The target was a putative acetyltransferase from Pseudomonadota, possibly one domain of it: MNIRKAQAEDHQALLSIWEQSVRASHNFLSEQDIQSLLPVVRDQALSNLEVWVLCGEALEPIGFMGFDNNKLEALFISPSRFRQGGGKLMLKYARKLKGALQVDVNEQNPRAVAFYLSNGFVVTGRSPTDSQGLPFPLLHLHEISRHEQLTRTI

The starting design was a 70-residue minibinder: MRRSFSFPAFTPADFDDEGLAEAAERLLEQAKYIYHHHHGSNREGRELYESILRLAQALAELLEEYRRRQ

This is the structural model for those sequences.
């Protein structure tokens, strides 16, 4: 697996990855919620975030992440490539690019919360709605150093 | 829409390296900290504490499910 900066030609594939990834989740989003978010991803997120692409062995896009400075605004992997270490590889690369990261994760998605907590993040806050005002509570997570994790200083 | 926004994030589960038990332990440690420093008169601290407890329970259920598949 390899990571590179996204190009405009990637956007259709990345949108497909996003859609497949969210559909594979059995959490709090209905099909209607997903369809409502699709134009936001297509028209705003992929154009406005600093996007990096995870590629498979044939150089095909299999995942992506999007940044606003050191805030990781998106991290999605194709469902066919789950549990192959792609998410952890992306976080490692993101730390090299941005340093200590921030991320918001839906409270209603305990698997995603577990992923970040297992990768050196701690919960620092909560919002009762998402950034668009919708009733999807967010946990605010911040990455801490390995030393701080071992001493469990918050 | 604003410059900064968050998706409903769906991240792959890569439990092979860290495990659900480590995540649950971190949540428990954070719950203890919040209880001792923000409990009672701080609405944000109380909501965060209760959210963390719900998440720890959800992770414990996921861990139990994972162990049954072993």
């Amino acid at each position: 697996m390899n990571i590179r900066k996204a190009q405009a030609e990637d956007h259709q594939a990345l949108l497909s990855i996003w859609e497949q990834s969210v559909r594979a989740s059995h959490n709090f989003l209905s099909e209607q919620d997903i369809q409502s978010l699709l134009p936001v991803v297509r028209d705003q997120a992929l154009s406005n975030l600093e996007v990096w692409v995870l590629c498979g062995e044939a150089l095909e896009p299999i995942g992506f992440m999007g940044f606003d400075n050191n805030k990781l605004e998106a991290l999605f992997i194709s469902p066919s490539r789950f549990r192959q270490g792609g998410g952890k590889l992306m976080l490692k690369y993101a730390r090299k690019l941005k340093g200590a990261l921030q991320v918001d994760v839906n409270e209603q998605n305990p698997r995603a919360v577990a992923f970040y907590l297992s990768n050196g993040f701690v919960v620092t806050g909560r919002s009762p709605t998402d950034s668009q005002g919708l009733p999807f509570p967010l946990l605010h997570l911040h990455e801490i150093s390995r030393h701080e994790q071992l001493t469990r200083t918050i | 829409m604003r410059r900064s926004f968050s998706f409903p994030a769906f991240t792959p589960a890569d439990f092979d390296d860290e495990g659900l038990a480590e995540a649950a332990e971190r949540l428990l440690e954070q719950a203890k900290y919040i209880y001792h420093h923000h409990h009672g008169s701080n609405r944000e601290g109380r909501e965060l504490y209760e959210s963390i407890l719900r998440l720890a329970q959800a992770l414990a259920e996921l861990l139990e499910e994972y162990r049954r598949r072993q």

The binder's N-terminal loop lay along a largely hydrophobic stretch of the target that included Leu37, Val41, Leu75 and Phe76. Its two helices covered the target's Pro110, Ala114, Leu117 and Val123, with charged Glu107, Arg111 and Arg126 alongside. All structures and binding effects here are model predictions, and experiments might disagree.

## Candidate 1

The first swaps were proline 8 to threonine, glutamine 30 to methionine and arginine 54 to tryptophan. On the target, the proline had touched Phe28, Leu29 and Leu37, the glutamine Val122 and Val123, and the arginine Glu107.

The complex was predicted to form about as readily, so the start remained the working design. Thr8 met the target's Glu73, while Met30 gave up a hydrogen bond and Trp54 a salt bridge, suggesting neither was essential.

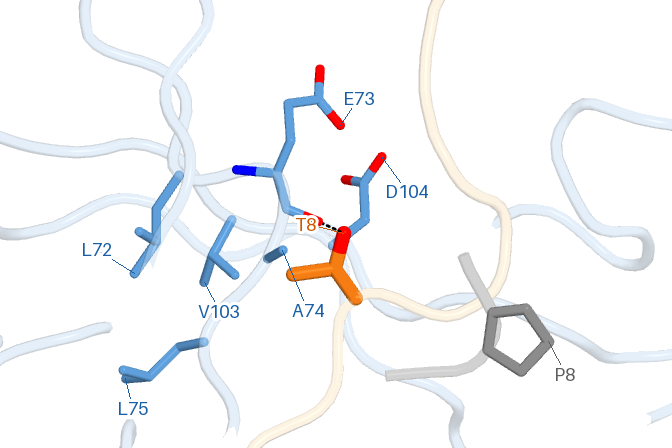
Proline 8 to threonine near the target's Glu73 and Leu75, with the old side chain gray, the new one orange and target residues blue. Here and below, any dashes link polar atoms that lie close in one sampled model; the description keeps to bonds found in a majority of the models.

## Candidate 2

Proline 8 went to phenylalanine, threonine 11 to histidine and leucine 55 to valine. The proline had sat by the target's Leu37, the threonine on Leu75 and Phe115, and the leucine on Pro110 and Leu139.

The swaps increased predicted affinity, and all were carried forward. Phe8 touched the target's Glu73, Val55 rested on Glu107, Pro110 and Val113, and His11 reached Val103 and hydrogen-bonded to Tyr116. A ring that both packs and bonds plausibly suited that spot, though no swap was tested alone.

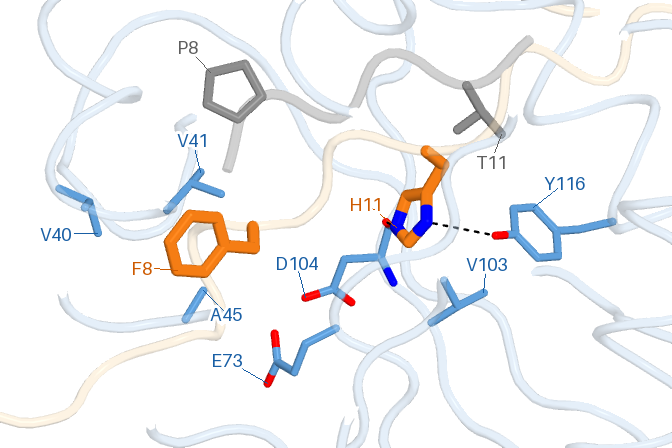
Threonine 11 to histidine and proline 8 to phenylalanine, overlaid near the target's Glu73, Val103 and Tyr116.

## Candidate 3

Next came proline 12 to glutamine, alanine 13 to proline and histidine 37 to arginine. The proline had touched the target's Leu75, the alanine had grazed Phe82, and the histidine had no steady partner.

The modelled target was engaged about as well as by the working design, which stayed. Gln12 hydrogen-bonded to the target's Ser25, Asn109 and the backbone of Leu75 and Ile77, and Pro13 nestled against Leu75, Ala112 and Phe115. Why this brought no gain was unclear.

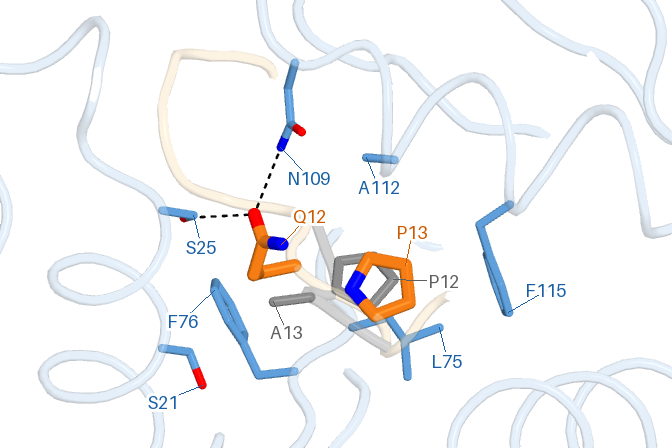
Proline 12 to glutamine and alanine 13 to proline beside the target's Ser25, Leu75 and Phe115.

## Candidate 4

Within the helices, arginine 26 went to glutamate, leucine 48 to isoleucine and leucine 59 to aspartate. These had respectively brushed the target's Leu117, covered Gly125, and rested on Pro110 and Ala114.

Predicted binding was level with the working design, and nothing was kept. Glu26 leaned on the target's Leu117, Ile48 covered Val123 and Gly125, and Asp59 paired with Arg111. That salt bridge may have offset the loss of a hydrophobic side chain.

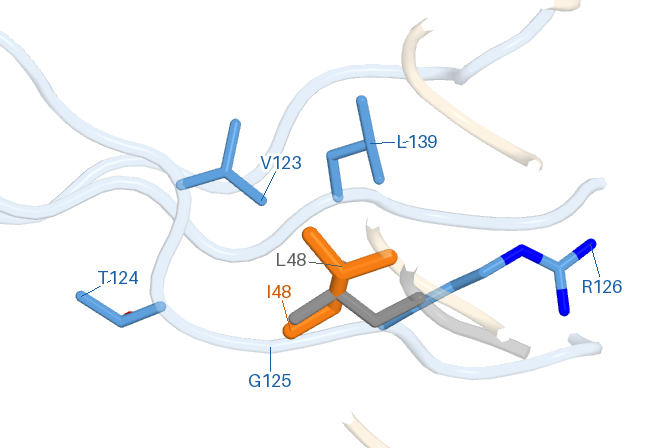
Leucine 48 to isoleucine near the target's Val123 and Gly125.

## Candidate 5

This candidate took alanine 13 to aspartate, phenylalanine 15 to tryptophan and leucine 62 to histidine. The first two had only skimmed the target around Phe82, Arg83 and Arg111, while the leucine lay on Pro110 and Arg111.

The complex was computed to form less readily. The binder shifted, with Asp13 against the target's Arg83, Trp15 on Ala114, Phe115 and Ser118, and His62 hardly in contact. The bulkier tryptophan or the lost leucine packing could have been responsible.

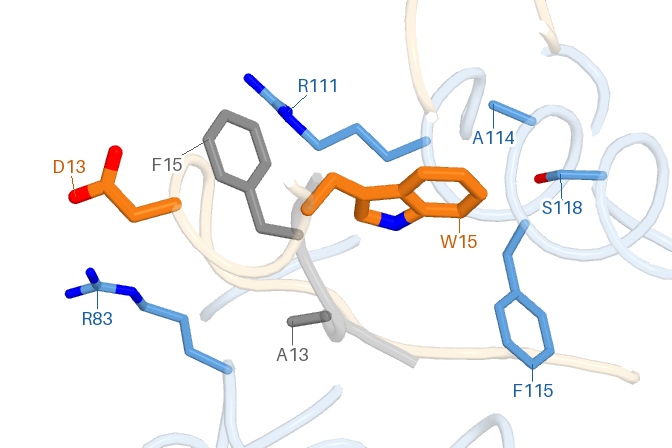
Phenylalanine 15 to tryptophan and alanine 13 to aspartate, overlaid near the target's Arg83 and Phe115.

## Candidate 6

Methionine 1 went to phenylalanine, leucine 48 to glutamine and arginine 54 to valine. The methionine had no steady contact, the leucine covered the target's Gly125, and the arginine paired with Glu107.

Predicted affinity fell sharply, and the binder could not be placed reliably. With no contacts to read, one guess is that position 48 needed a hydrophobic side chain, since isoleucine had been tolerated.

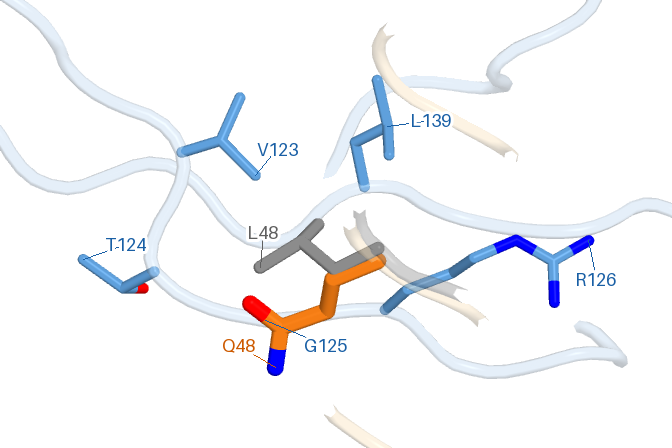
Leucine 48 to glutamine, with the target's Val123, Gly125 and Arg126.

## Candidate 7

Alanine 9 to glycine joined proline 12 to glutamine and alanine 13 to proline. The old residues had touched the target's Leu138, Leu75 and, faintly, Phe82.

The modelled target was engaged better, and this became the working design. Gly9 made a backbone hydrogen bond with the target's Asn106, Gln12 bonded as in candidate 3, and Pro13 additionally reached Tyr116. Glycine's small size and flexibility may have let the loop settle, though candidate 3 also differed at position 37.

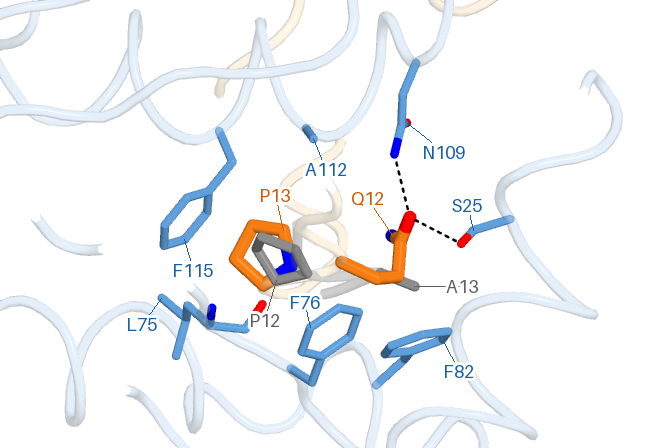
Proline 12 to glutamine and alanine 13 to proline among the target's Ser25, Leu75, Asn109 and Phe115.

## Candidate 8

Leucine 27 went to tyrosine, valine 55 to isoleucine and leucine 62 to tyrosine. They had rested on the target's Leu117, Val113, and Pro110 with Arg111, respectively.

Predicted binding showed a large loss. Tyr27 spread onto the target's Val113 and Val123, Ile55 moved to Glu107 and Leu139, and Tyr62 kept only Arg111. The binder's His11 and Gln12 also lost hydrogen bonds, so bulkier helices may have unseated the loop.

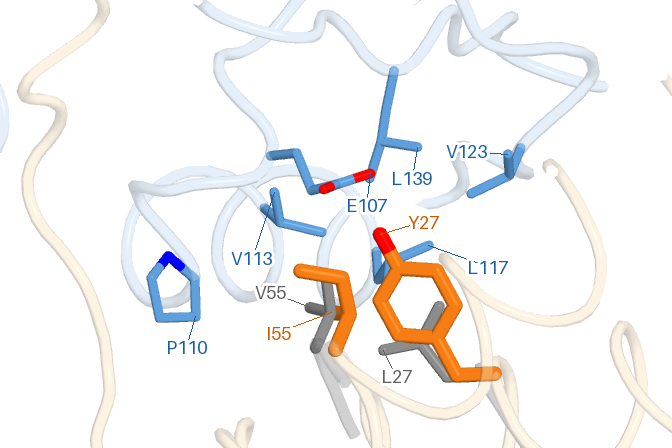
Valine 55 to isoleucine and leucine 27 to tyrosine near the target's Glu107, Val113 and Leu117.

## Candidate 9

The swaps were arginine 3 to phenylalanine and leucine 20 to tyrosine. The arginine had no regular partner, and the leucine grazed the target's Arg111 and Ala114.

The complex was expected to form less readily. Phe3 found the target's Leu37 and Tyr20 hydrogen-bonded to Arg111, but the binder shifted and its Phe7 left the target's Trp18, Val41 and Ala45. That displacement may have outweighed the additions.

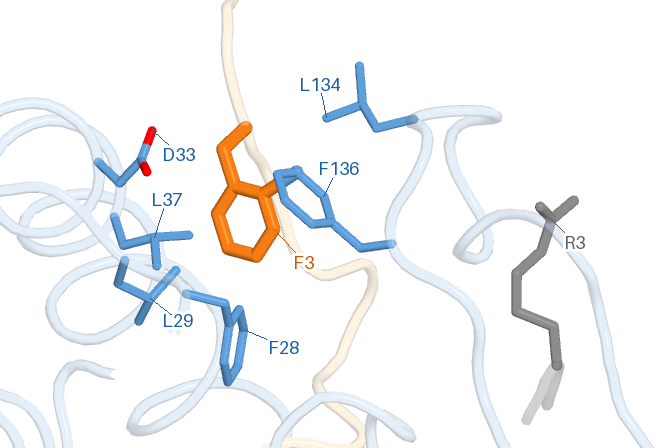
Arginine 3 to phenylalanine, overlaid near the target's Phe28, Leu29 and Leu37.

## Candidate 10

Here phenylalanine 7 went to proline and phenylalanine 15 to tyrosine. The first had packed broadly against the target, including Trp18, Val41, Ala45 and Phe76, and the second against Phe82, Arg83 and Arg111.

The pair raised predicted affinity and entered the working design. Tyr15 kept the same neighbors, while Pro7 lay on the target's Leu37 and Gln132. The binder's Ser6 gained hydrogen bonds to the target's Lys71 and Ser131. Proline may have stiffened the loop in a more favorable path, although the tyrosine could share the credit.

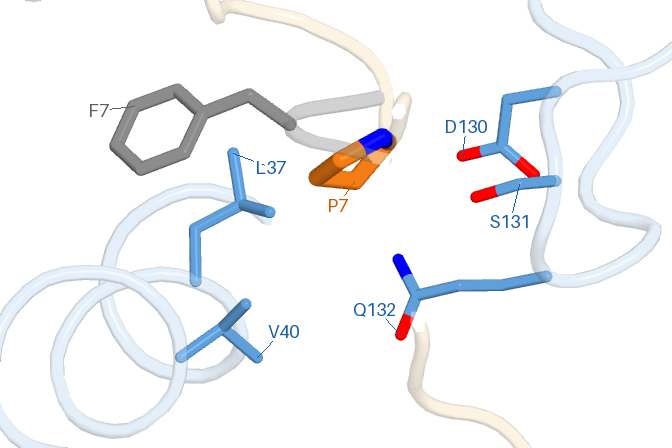
Phenylalanine 7 to proline beside the target's Leu37, Ser131 and Gln132.

## Candidate 11

Phenylalanine 10 went to glycine, glycine 19 to threonine and tyrosine 33 to glutamate. The phenylalanine had covered the target's Val41, Ala45 and Ala74, the glycine skimmed Ser118, and the tyrosine had no lasting contact.

The modelled target was engaged less well. Thr19 met the target's Ser118 and Gly10 kept its backbone bond to Leu75, but the ring's packing vanished, as did hydrogen bonds from the binder's Ser6. Uncovering that hydrophobic patch was the likeliest cost.

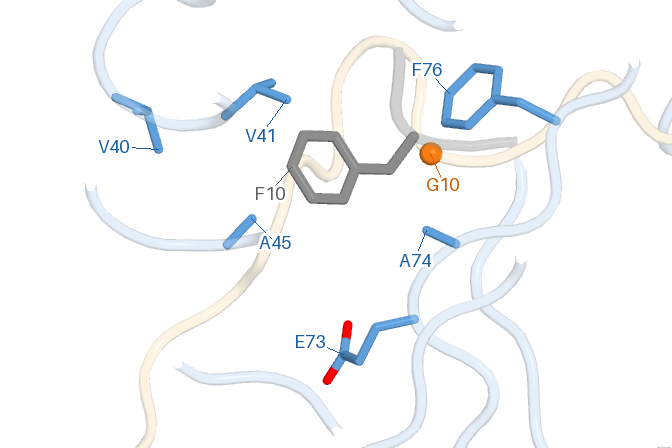
Phenylalanine 10 to glycine near the target's Val41, Ala45 and Ala74.

## Candidate 12

Leucine 20 to tyrosine came with glutamine 30 to methionine. The leucine had brushed the target's Arg111 and Ala114, and the glutamine hydrogen-bonded to the Val123 backbone.

Predicted binding matched the working design, which was retained. Tyr20 bonded to the target's Arg111 as the binder's Asp17 lost its salt bridge there, perhaps an even trade. Met30 simply rested on the target's Val123.

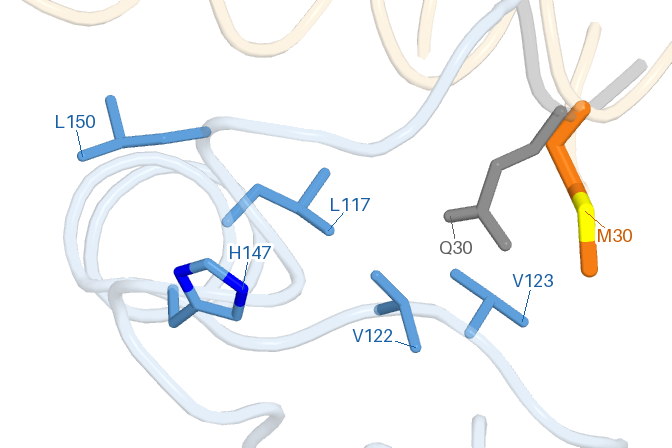
Glutamine 30 to methionine near the target's Val122 and Val123.

## Candidate 13

Arginine 3 went to phenylalanine, phenylalanine 5 to arginine and histidine 37 to arginine. Only the old phenylalanine had steady partners, the target's Gln44, Ala45, Leu49 and Glu73.

The complex was computed to form about as readily, and nothing carried forward. Arg5 made only glancing contact and Arg37 nothing steady, but Phe3 settled on the target's Val40 and Leu49, so one ring may have stood in for the other.

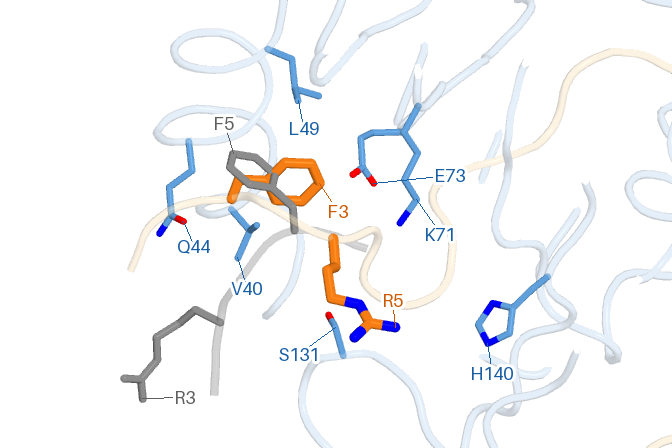
Phenylalanine 5 to arginine and arginine 3 to phenylalanine near the target's Val40, Leu49 and Glu73.

## Candidate 14

The swaps were glycine 9 to leucine, glutamate 22 to arginine and glutamate 47 to tyrosine. The glycine's backbone had bonded to the target's Trp18 and Asn106, while the glutamates touched Ser118 and paired with Arg126, respectively.

Predicted affinity dropped steeply. Leu9 lost the backbone bonds, Arg22 sat near the target's similarly positive Lys88, and Tyr47 gave up the salt bridge. Crowding, repulsion and lost charge pairing could each have contributed.

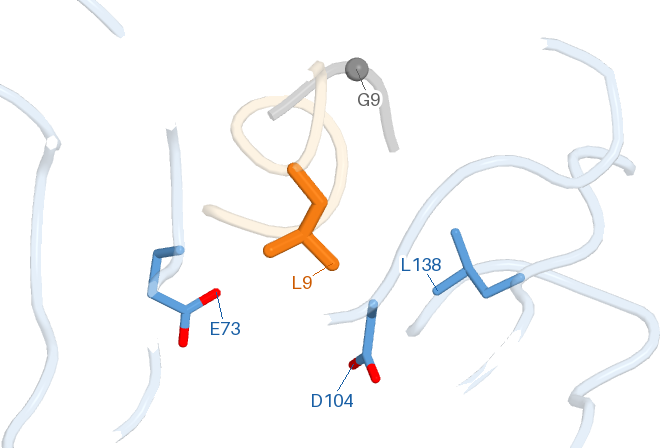
Glycine 9 to leucine, overlaid near the target's Glu73, Asp104 and Leu138.

## Candidate 15

Arginine 3 to phenylalanine and phenylalanine 5 to arginine returned on their own. As before, the arginine had no steady partner and the phenylalanine lay around the target's Ala45 and Leu49.

The modelled target was engaged about equally well, leaving the working design unchanged. Phe3 now touched the target's Gln44, and Arg5 again made little contact. The match with candidate 13 suggested that binder position 37 mattered little.

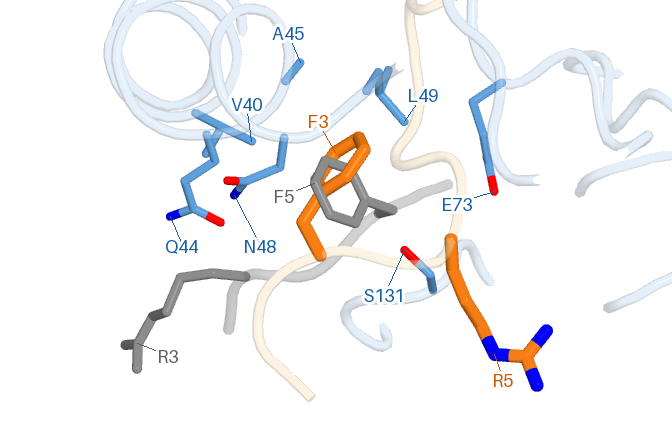
Phenylalanine 5 to arginine and arginine 3 to phenylalanine near the target's Gln44, Glu73 and Ser131.

## Candidate 16

Proline 7 went to histidine, aspartate 16 to asparagine and glycine 19 to asparagine. The proline had lain on the target's Leu37 and Gln132, the aspartate paired with Lys88, and the glycine skimmed Ser118.

Predicted binding fell below the working design's. His7 hydrogen-bonded to the target's Ser131 and Gln132 and Asn19 touched Ser118, but neutral Asn16 lost the salt bridge. Losing that charge, or proline's rigidity, may have outweighed the new bonds.

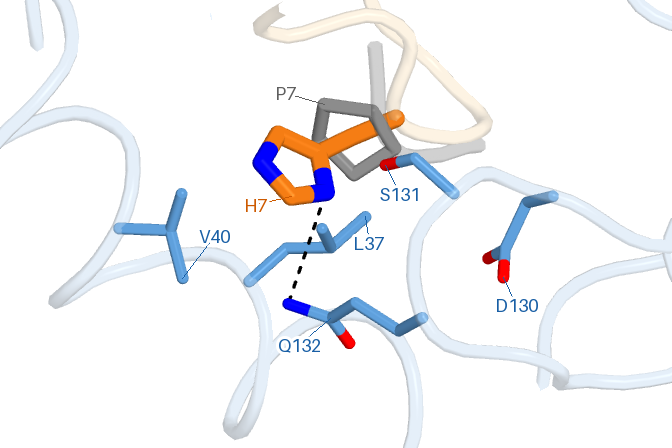
Proline 7 to histidine beside the target's Leu37, Ser131 and Gln132.

## Candidate 17

This candidate combined glutamine 30 to methionine, tyrosine 33 to glutamate and glycine 40 to leucine. Only the glutamine had held the target, at Val122 and Val123.

The complex was expected to form about as readily, so the swaps were set aside. Met30 stayed on the target's Val123, and the others found no steady partners. Glu33 thus seemed an unlikely cause of the loss in candidate 11.

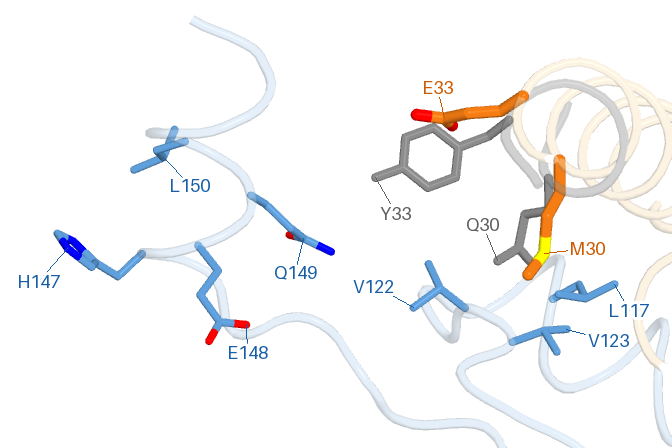
Glutamine 30 to methionine and tyrosine 33 to glutamate, with the target's Val122, Val123 and Gln149.

## Candidate 18

Phenylalanine 8 went to leucine, tyrosine 33 to phenylalanine and leucine 48 to glycine. The phenylalanine had nestled among target residues including Leu29, Leu37, Leu134 and Phe136, the tyrosine lacked steady contact, and the leucine covered Gly125.

The swaps greatly decreased predicted affinity. None of the new residues held the target, and the binder's Phe5, Ser6 and Pro7 lost contacts too. Leucine may have been too small for the ring's pocket, while glycine removed packing and could have weakened the second helix.

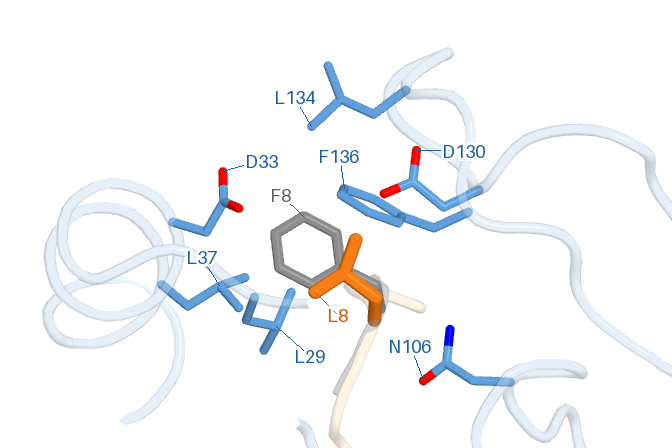
Phenylalanine 8 to leucine among the target's Leu29, Leu37, Leu134 and Phe136.

## What the target wants

Candidate 10 was the best overall, with a confidently modelled interface and predicted binding far better than the start's. It carried Pro7, Phe8, Gly9, His11, Gln12, Pro13, Tyr15 and Val55.

The final sequence was: MRRSFSPFGFHQPDYDDEGLAEAAERLLEQAKYIYHHHHGSNREGRELYESILRVAQALAELLEEYRRRQ

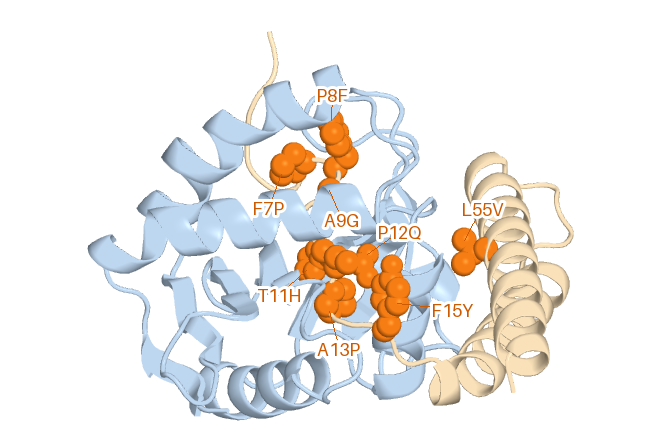
The whole final complex, with the target pale blue, the binder pale orange and side chains that differ from the start as orange spheres.

All the gains came from grouped swaps, so individual preferences remained inferences. In the binder's loop, the predictions favored proline at 7, glycine at 9, and aromatic rings at 8 and 10 for the hydrophobic patches around the target's Leu37 and Val41. They also favored histidine at 11 against the target's Tyr116, glutamine at 12 bonding to Ser25 and Asn109, proline at 13 against Phe115, and tyrosine at 15 beside Phe82.

Along the binder's helices, the predictions favored modest aliphatic side chains: leucine at 27 and 62, valine at 55, and leucine or isoleucine at 48. Acidic residues at binder positions 16 and 47 suited the target's Lys88 and Arg126, while positions 30, 37 and 40 tolerated change. The predictions argued against shrinking the rings at 8 and 10, crowding position 9, making 48 polar or tiny, enlarging the helix face, or placing positive charge near the target's Lys88.